Fitting a nanobody to a charged helical surface on a PadR regulator

A surface that mixes charges with greasy side chains poses an awkward chemical problem. A binder has to cover the nonpolar parts while compensating the polar groups for the water they lose. The site here, on a bacterial protein containing a PadR transcription regulator N-terminal domain, was of this kind: mostly helical, with arginines and acidic residues scattered among leucines.

Target sequence: MTQSQLDKIRLELRRGVLVLAVLASLKEAHYGYSLRKQLNDNGIEIDEGTLYPLIRRLAEQGLLDSEWQQGEGRERRYYQLSASGHSLLGQLTDEWQQLNGALSNLLGVKPEETA

Starting nanobody: QVQLVESGGGLVQAGGTLKLSCAASGSIPDNIEMAWYRQAPGKQRELVASIWLEIFIKYADSVKGRFTISKDNAENTLYLRMNSLKPEDTAVYYCKATYEGESYSIDYWGQGTQVTVSS

The predicted pose of the binder on its target:
């Protein structure tokens, strides 16, 4: 397997949890940069060409609320989960927990074993 | 630096099926949006379908239920499967790729492939 093929497989794995990670972070209000920073600080590397279109699409679907506020010395558009967004977060969290349990059994690894 | 090459167009009878392909090459970001547009003679280019991150898919109302967009990330190839084709689907079909930053966007277009649907 080439390094390019490996990188593509890694991308598919990470892409599957991206929406969950963004929704989880938006339990608190964030603007684009602060959200990107929080995700990166938690090991979810994401560039602006992914994050901003994702936020826009989630908002268009009614999953985020937004408002303008003063942030970091200037006015910025803040996003936070809507009621529908919280509901989806709950559903995706349940799905992730079921998948994580199943994969841990197949791998013979407990979720906290690599800490 | 993205290059797009469409293929799979042609002449087909009404009710028929075609599958368009768009091979993407160059420095392709993993998060690029891919789309199909079409332009009939004398009309403006219109969105047919778009896909982003394989989970945000949009179709024009005129093609919903008949057309399916998909992407093969391993081959960097975008597809459009067109079923139940109608004469009004006759157009040049273009592949588009869009990279969008915080304050800018970069569009890449293919040369187009002709689809002709005869009655």
């Amino acid at each position: 397997m080439t390094q390019s093929q490996l990188d593509k497989i890694r991308l598919e794995l990470r892409r599957g949890v991206l929406v969950l990670a963004v929704l989880a972070s938006l339990k608190e209000a964030h603007y684009g940069y602060s959200l990107r920073k929080q995700l990166n600080d938690n090991g979810i590397e994401i560039d602006e060409g992914t994050l901003y279109p994702l936020i826009r699409r989630l908002a268009e679907q009614g999953l985020l609320d937004s408002e303008w506020q003063q942030g970091e010395g200037r006015e910025r558009r803040y996003y936070q989960l809507s009621a529908s967004g919280h509901s989806l977060l709950g559903q995706l969290t349940d799905e992730w927990q079921q998948l994580n349990g199943a994969l841990s059994n197949l791998l013979g690894v407990k979720p906290e074993e690599t800490a | 630096q993205v290059q797009l090459v469409e293929s799979g167009g042609g002449l087909v009878q009404a009710g028929g099926t075609l599958k368009l392909s768009c091979a993407a090459s160059g420095s392709i970001p993993d998060n690029i949006e891919m789309a199909w547009y079409r332009q009939a003679p004398g009309k403006q280019r219109e969105l047919v379908a778009s896909i982003w991150l394989e989970i945000f898919i949009k179709y024009a109302d005129s093609v919903k239920g008949r057309f399916t967009i998909s992407k093969d990330n391993a081959e960097n190839t975008l597809y459009l499967r067109m079923n139940s084709l109608k004469p009004e689907d006759t157009a040049v079909y273009y592949c588009k790729a869009t990279y969008e930053g915080e304050s800018y966007s970069i569009d890449y277009w293919g040369q187009g492939t002709q689809v002709t649907v005869s009655s």

Residues are numbered sequentially along each chain, with no antibody numbering scheme. All structures, and all verdicts on whether binding rose, fell or held steady, came from computation rather than measurement. Each variant was built on and compared with the best design up to that point, called the parent sequence.

What I55R produced was weaker predicted binding. The binder's Ile55, in CDR2, had made no steady contact with the target, yet with arginine there the nanobody could not be placed reliably. No lost contact explained this, and isoleucine stayed.

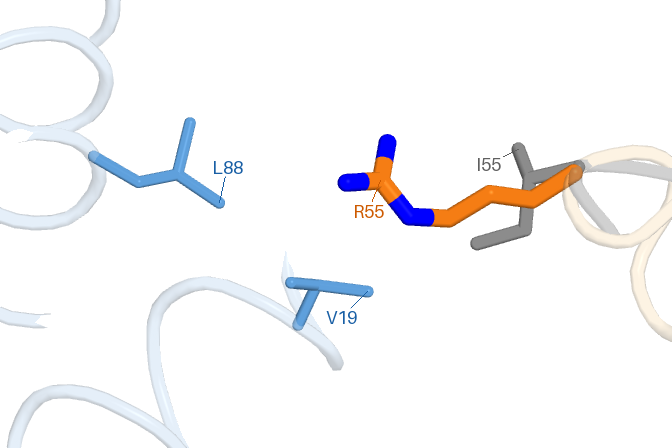
I55R laid onto the parent's pose near target Val19 and Leu88, with the old side chain gray, the new one orange and target residues blue. Each close-up shows one of several predicted models, with close polar atoms joined by dashes; the discussion ignores those that don't recur across predictions.

Once F56W was introduced, the modelled interaction strengthened. The binder's Phe56, also in CDR2, had rested against target Leu54, Arg57, Leu58 and Gln61. Tryptophan kept these contacts apart from Leu58, and over in CDR3, Tyr99 gained a hydrogen bond to target Asp47. The broader ring may have suited this patch of leucines and long polar side chains, though the benefit could have been indirect. F56W joined the parent sequence.

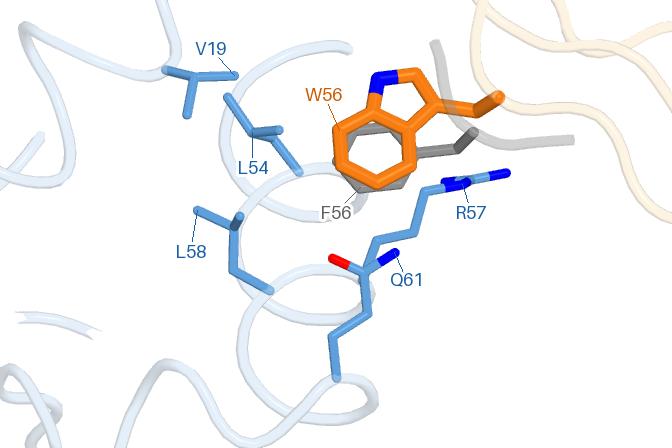
F56W beside target Val19, Leu54, Arg57, Leu58 and Gln61.

E100H left the predicted hold on the target far looser. Glu100, in the binder's CDR3, had touched target Pro53 and formed a salt bridge with target Arg56. Histidine, which has no negative charge to offer an arginine, gave no dependable pose, suggesting that this pairing helped anchor the loop.

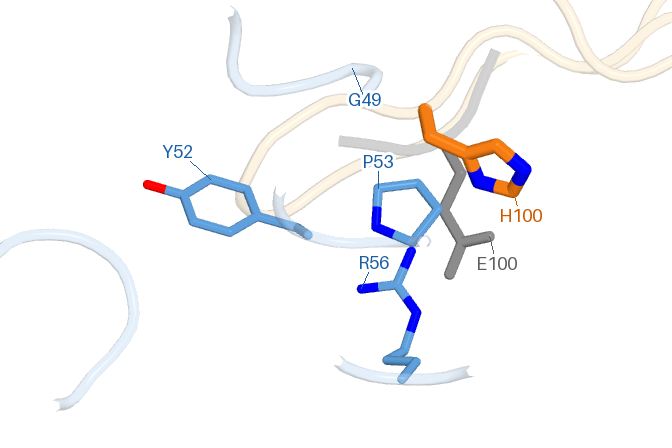
E100H with target Gly49, Tyr52, Pro53 and Arg56.

The W56H+E100Y+E102R variant looked like a much worse binder in the predictions. It shrank the ring lying on target Leu54, removed the acid paired with target Arg56, and reversed the charge of the binder's Glu102, which had sat against target Tyr52 and near the like-charged Glu48. That reversal was reasonable on paper, but the combination yielded no trustworthy complex, and its parts could not be judged separately.

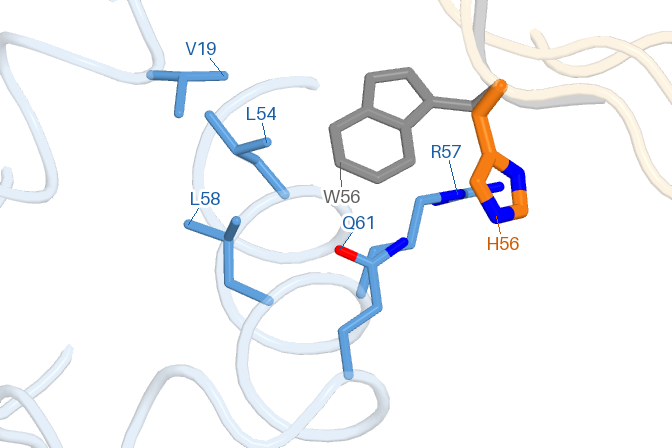
W56H laid onto the parent's pose, with target Val19, Leu54, Arg57, Leu58 and Gln61.

Against the target, the Y99F form was predicted to perform worse than the parent sequence. The binder's Tyr99 had hydrogen-bonded to target Asp47 and lain against Gly49. Phenylalanine, lacking only the hydroxyl, kept neither contact, and the binder's Trp56 also lost touch with target Gln61. The hydroxyl probably held the ring in place.

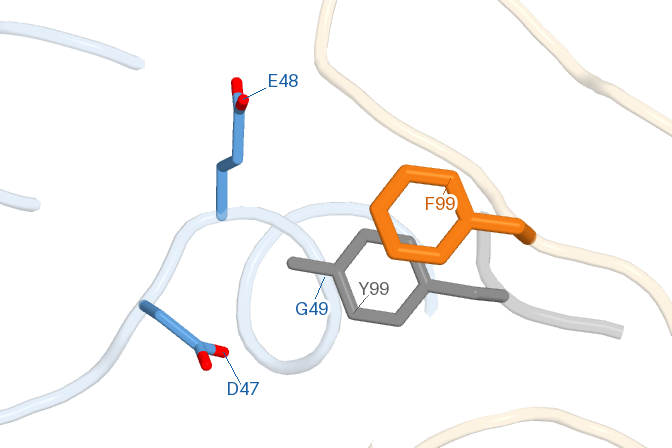
Y99F near target Asp47, Glu48 and Gly49.

Y99I produced weaker computed binding. Isoleucine at this CDR3 position found no lasting contact, and the binder's Tyr104 lost a hydrogen bond to target Glu48. With both nonpolar replacements faring poorly, this acidic stretch appeared to need more than hydrophobic bulk. Tyrosine was retained.

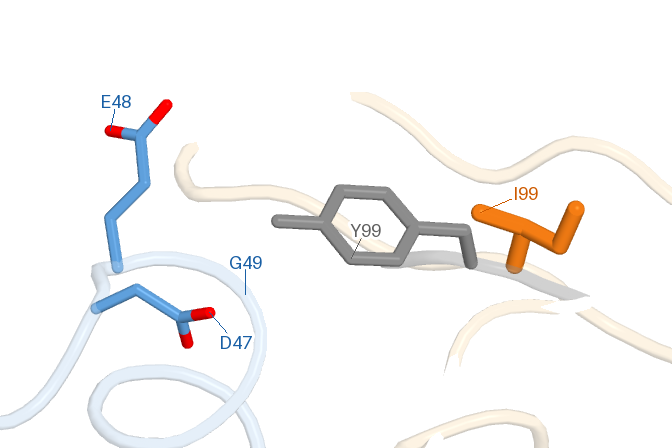
Y99I near target Asp47, Glu48 and Gly49.

With W52I+W56R+E100F, the predicted interaction weakened sharply. The binder's Trp52, in CDR2, had covered target Thr50, Pro53, Leu54 and Arg57. This variant removed that ring, the neighboring Trp56 ring and the acid facing target Arg56, and no convincing pose remained. Any of those losses could have contributed.

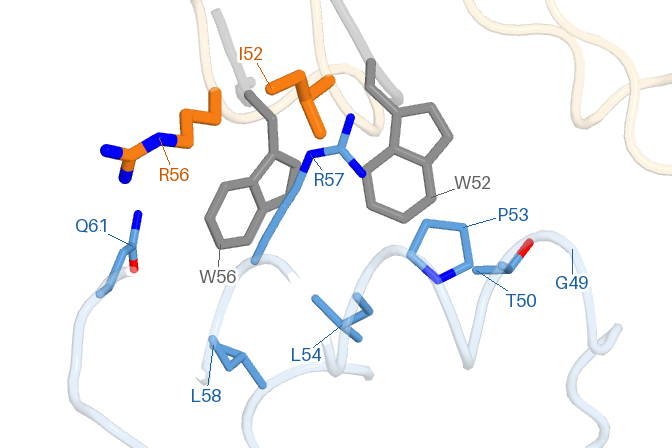
W56R and W52I laid onto the parent's pose, with target Gly49, Thr50, Pro53, Leu54, Arg57, Leu58 and Gln61.

W52K left the modelled grip much looser. With only the binder's Trp52 replaced, the complex could no longer be placed with confidence. A flexible, positive lysine was presumably a poor substitute for a flat ring over target Pro53 and Leu54, particularly with Arg57 alongside.

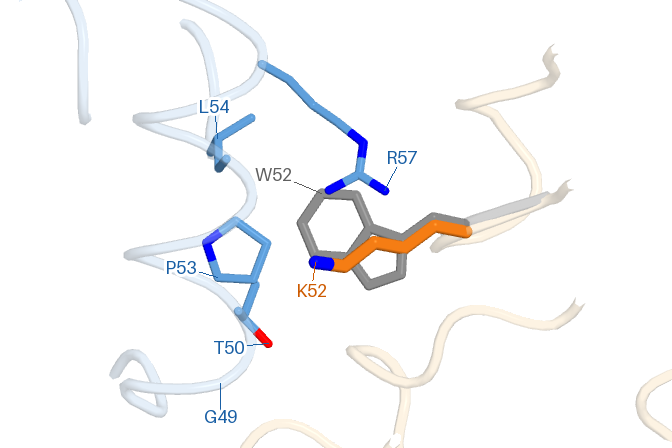
W52K laid onto the parent's pose, with target Gly49, Thr50, Pro53, Leu54 and Arg57.

The L53D variant looked, computationally, like a worse binder than the parent sequence. The binder's Leu53, in CDR2, had leaned on target Arg15. An aspartate might have been expected to pair with that arginine, but no reliable pose emerged. Arginine also has a hydrocarbon stem, which may have been what the leucine was using.

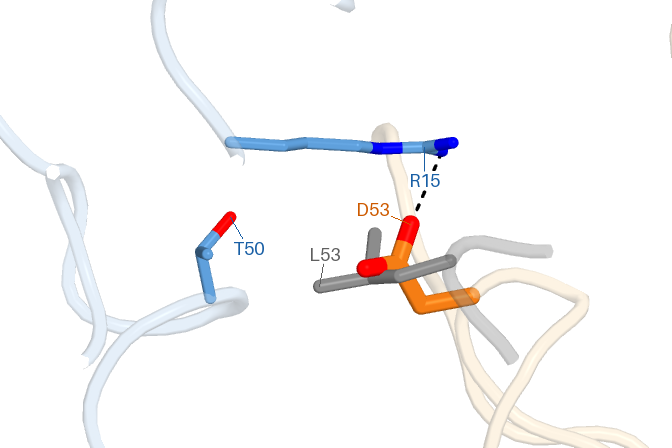
L53D beside target Arg15 and Thr50.

The L53R form performed worse than the parent sequence in the modelling. It traded the leucine's packing for a positive charge close to target Arg15. The binder's Asn31 gained contact with target Thr50, and its Glu54 no longer sat near the like-charged target Glu12, but its Asp30 lost target Leu11 and its Tyr99 lost the bond to target Asp47. Neither charge had helped at position 53, which pointed to a preference for nonpolar packing.

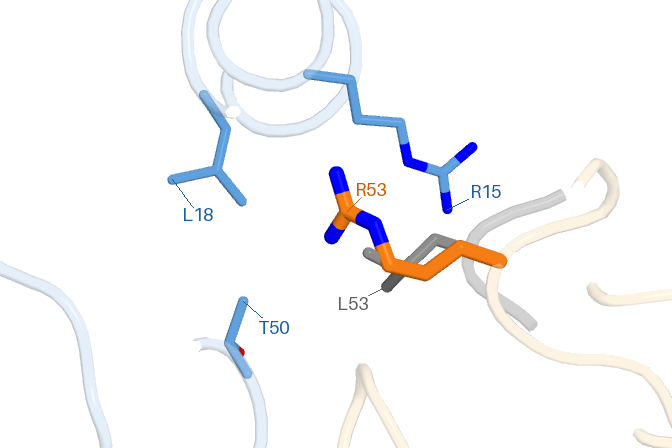
L53R beside target Arg15, Leu18 and Thr50.

What G101T produced was tighter predicted binding. Gly101, in the binder's CDR3, had only grazed target Tyr52, whereas threonine settled against target Glu48. The binder's Glu100 shifted its packing from target Pro53 to Tyr52, its Glu102 was no longer close to target Glu48, and its Trp56 lost contact with target Gln61. Added packing, less repulsion and a stiffer loop were all plausible contributors. G101T was carried forward.

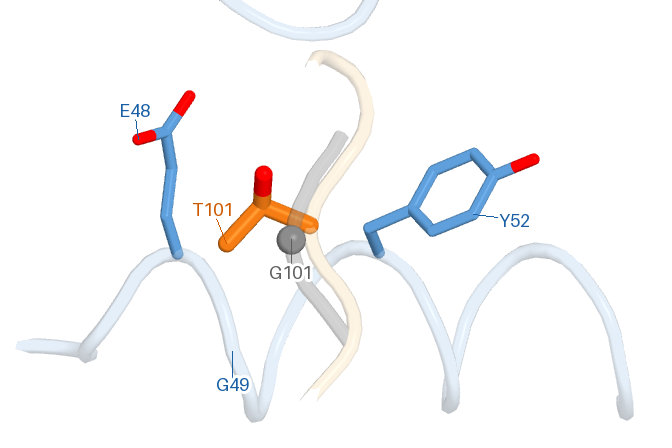
G101T with target Glu48, Gly49 and Tyr52.

Once E100Y was introduced, the computed interaction weakened greatly. Tyrosine touched target Pro53 but gave up the glutamate's contact with target Tyr52 and its salt bridge to Arg56. The binder's Trp56 regained target Gln61, while its Tyr99 lost its hold on target Asp47 and Gly49, including a bond to the glycine backbone. As with histidine, a ring seemed unable to stand in for the charge.

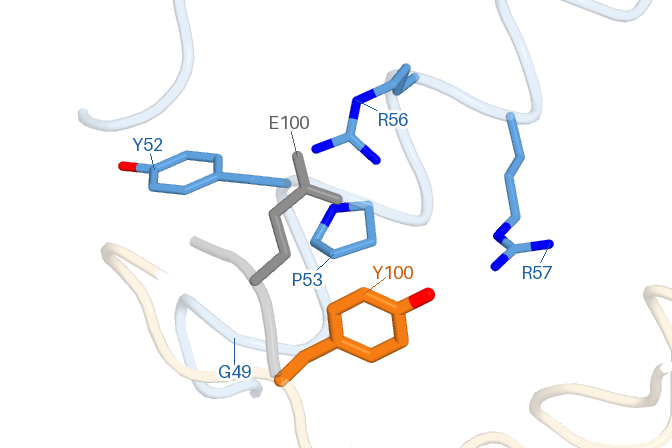
E100Y with target Gly49, Tyr52, Pro53, Arg56 and Arg57.

N31H+L53Y+Y99K left the predicted hold far looser. Asn31, in the binder's CDR1, had hydrogen-bonded to target Asp47 and Thr50. Replacing it along with the leucine against target Arg15 and the tyrosine against target Asp47 disturbed all three loops and left no credible pose. The cost could not be assigned to any one replacement.

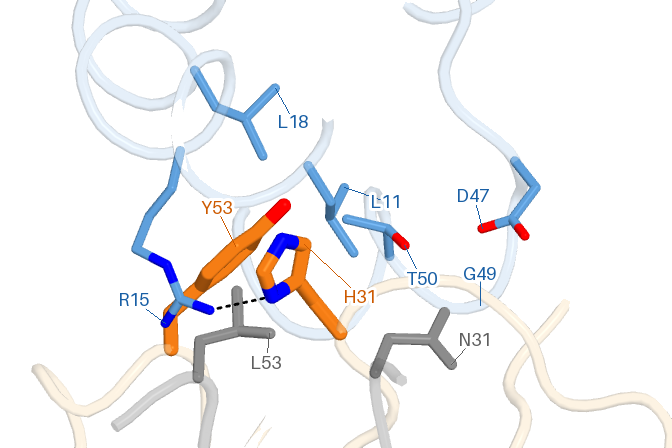
N31H and L53Y with target Leu11, Arg15, Leu18, Asp47, Gly49 and Thr50.

The D30G+Y99N+T101Q variant looked like a far worse binder when modelled. The binder's Asp30, in CDR1, had touched target Leu11 and bonded to Arg15 through its own backbone. Glycine could in principle keep such a bond, but not the side-chain packing. With the CDR3 residues facing target Asp47, Glu48 and Gly49 also changed, the pose became uncertain, and the individual effects stayed unresolved.

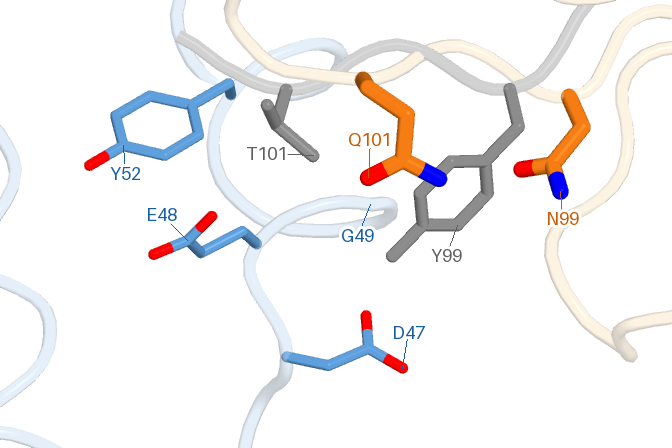
Y99N and T101Q with target Asp47, Glu48, Gly49 and Tyr52.

The D30N+N31R+Y99W form was computed to perform much worse than the parent sequence. The binder's Asn30 left target Leu11 and Arg15 and merely brushed Asp47. Its Arg31 packed against target Leu18 and Thr50 without the earlier hydrogen bonds, its Trp99 kept only the packing on target Gly49, and its Leu53 came off target Arg15. Together, the replacements shed polar contacts and made CDR1 more positive near an arginine, either of which may have hurt.

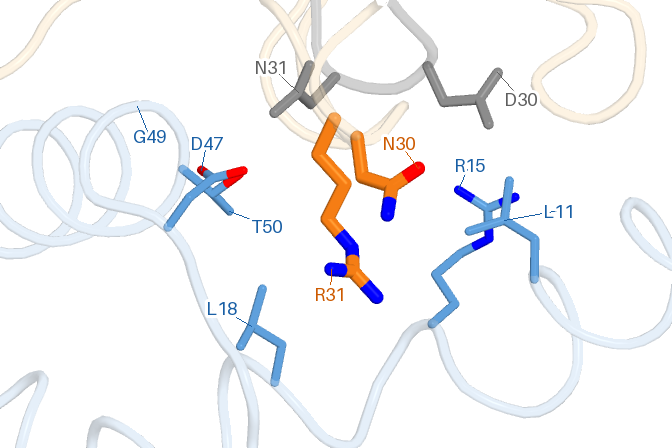
N31R and D30N with target Leu11, Arg15, Leu18, Asp47, Gly49 and Thr50.

N31D+W52F+E102R produced tighter predicted binding and became the parent sequence. The binder's Asp31 gave up the bond to target Asp47 but formed a salt bridge with Arg15, and held Thr50 through packing and a backbone hydrogen bond. Its Phe52 covered the same target residues as tryptophan had, and its Arg102 still lay against target Tyr52. The binder's Leu53 moved from target Arg15 to Leu54, its Trp56 gained target Leu58 and a hydrogen bond to Gln61, and its Tyr99 lost the bond to the target's Gly49 backbone. The new salt bridge was an appealing explanation, but none of these replacements was tested alone.

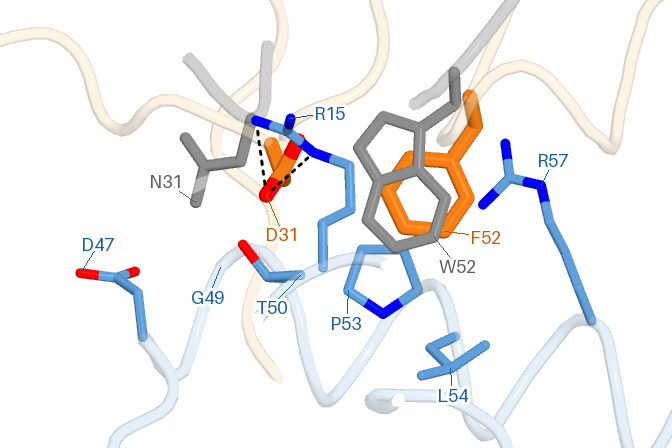
W52F and N31D with target Arg15, Asp47, Gly49, Thr50, Pro53, Leu54 and Arg57.

That variant was the best overall, carrying N31D+W52F+F56W+G101T+E102R. It had a confidently modelled interface and was predicted to bind far better than the starting nanobody.

Final nanobody: QVQLVESGGGLVQAGGTLKLSCAASGSIPDDIEMAWYRQAPGKQRELVASIFLEIWIKYADSVKGRFTISKDNAENTLYLRMNSLKPEDTAVYYCKATYETRSYSIDYWGQGTQVTVSS

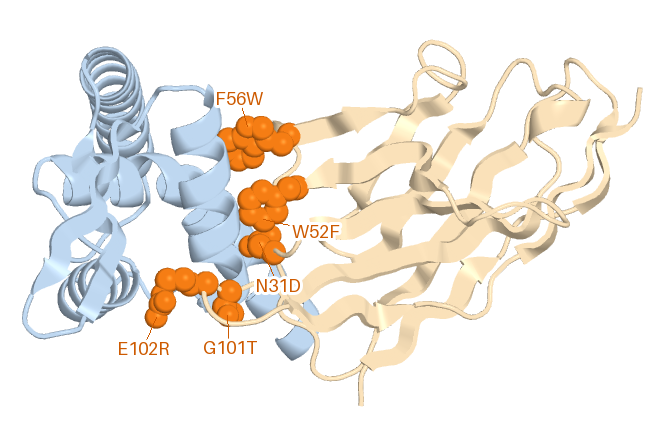
The whole final complex, with the target pale blue, the binder pale orange and side chains that differ from the start as orange spheres.

For this target, the predictions favored an aromatic, nonpolar center bordered by well-placed polar groups. In the binder's CDR2, that meant tryptophan or phenylalanine at 52 over target Pro53 and Leu54, leucine at 53, and tryptophan at 56 along target Leu54, Arg57, Leu58 and Gln61. In CDR3, they favored glutamate at 100 for target Arg56, tyrosine at 99 for target Asp47 and Gly49, and threonine at 101 against target Glu48. The best model also paired the binder's Asp31 and Glu33 with target Arg15 and Arg57, respectively, and set the binder's Asp30 against target Leu11, though none of these was tested in isolation.

The predictions disfavored lysine at binder position 52, either charge at 53, arginine at 55, purely nonpolar side chains at 99, and rings in place of the acid at 100. They favored acids facing the target's arginines, so long as adding one did not sacrifice useful nonpolar packing.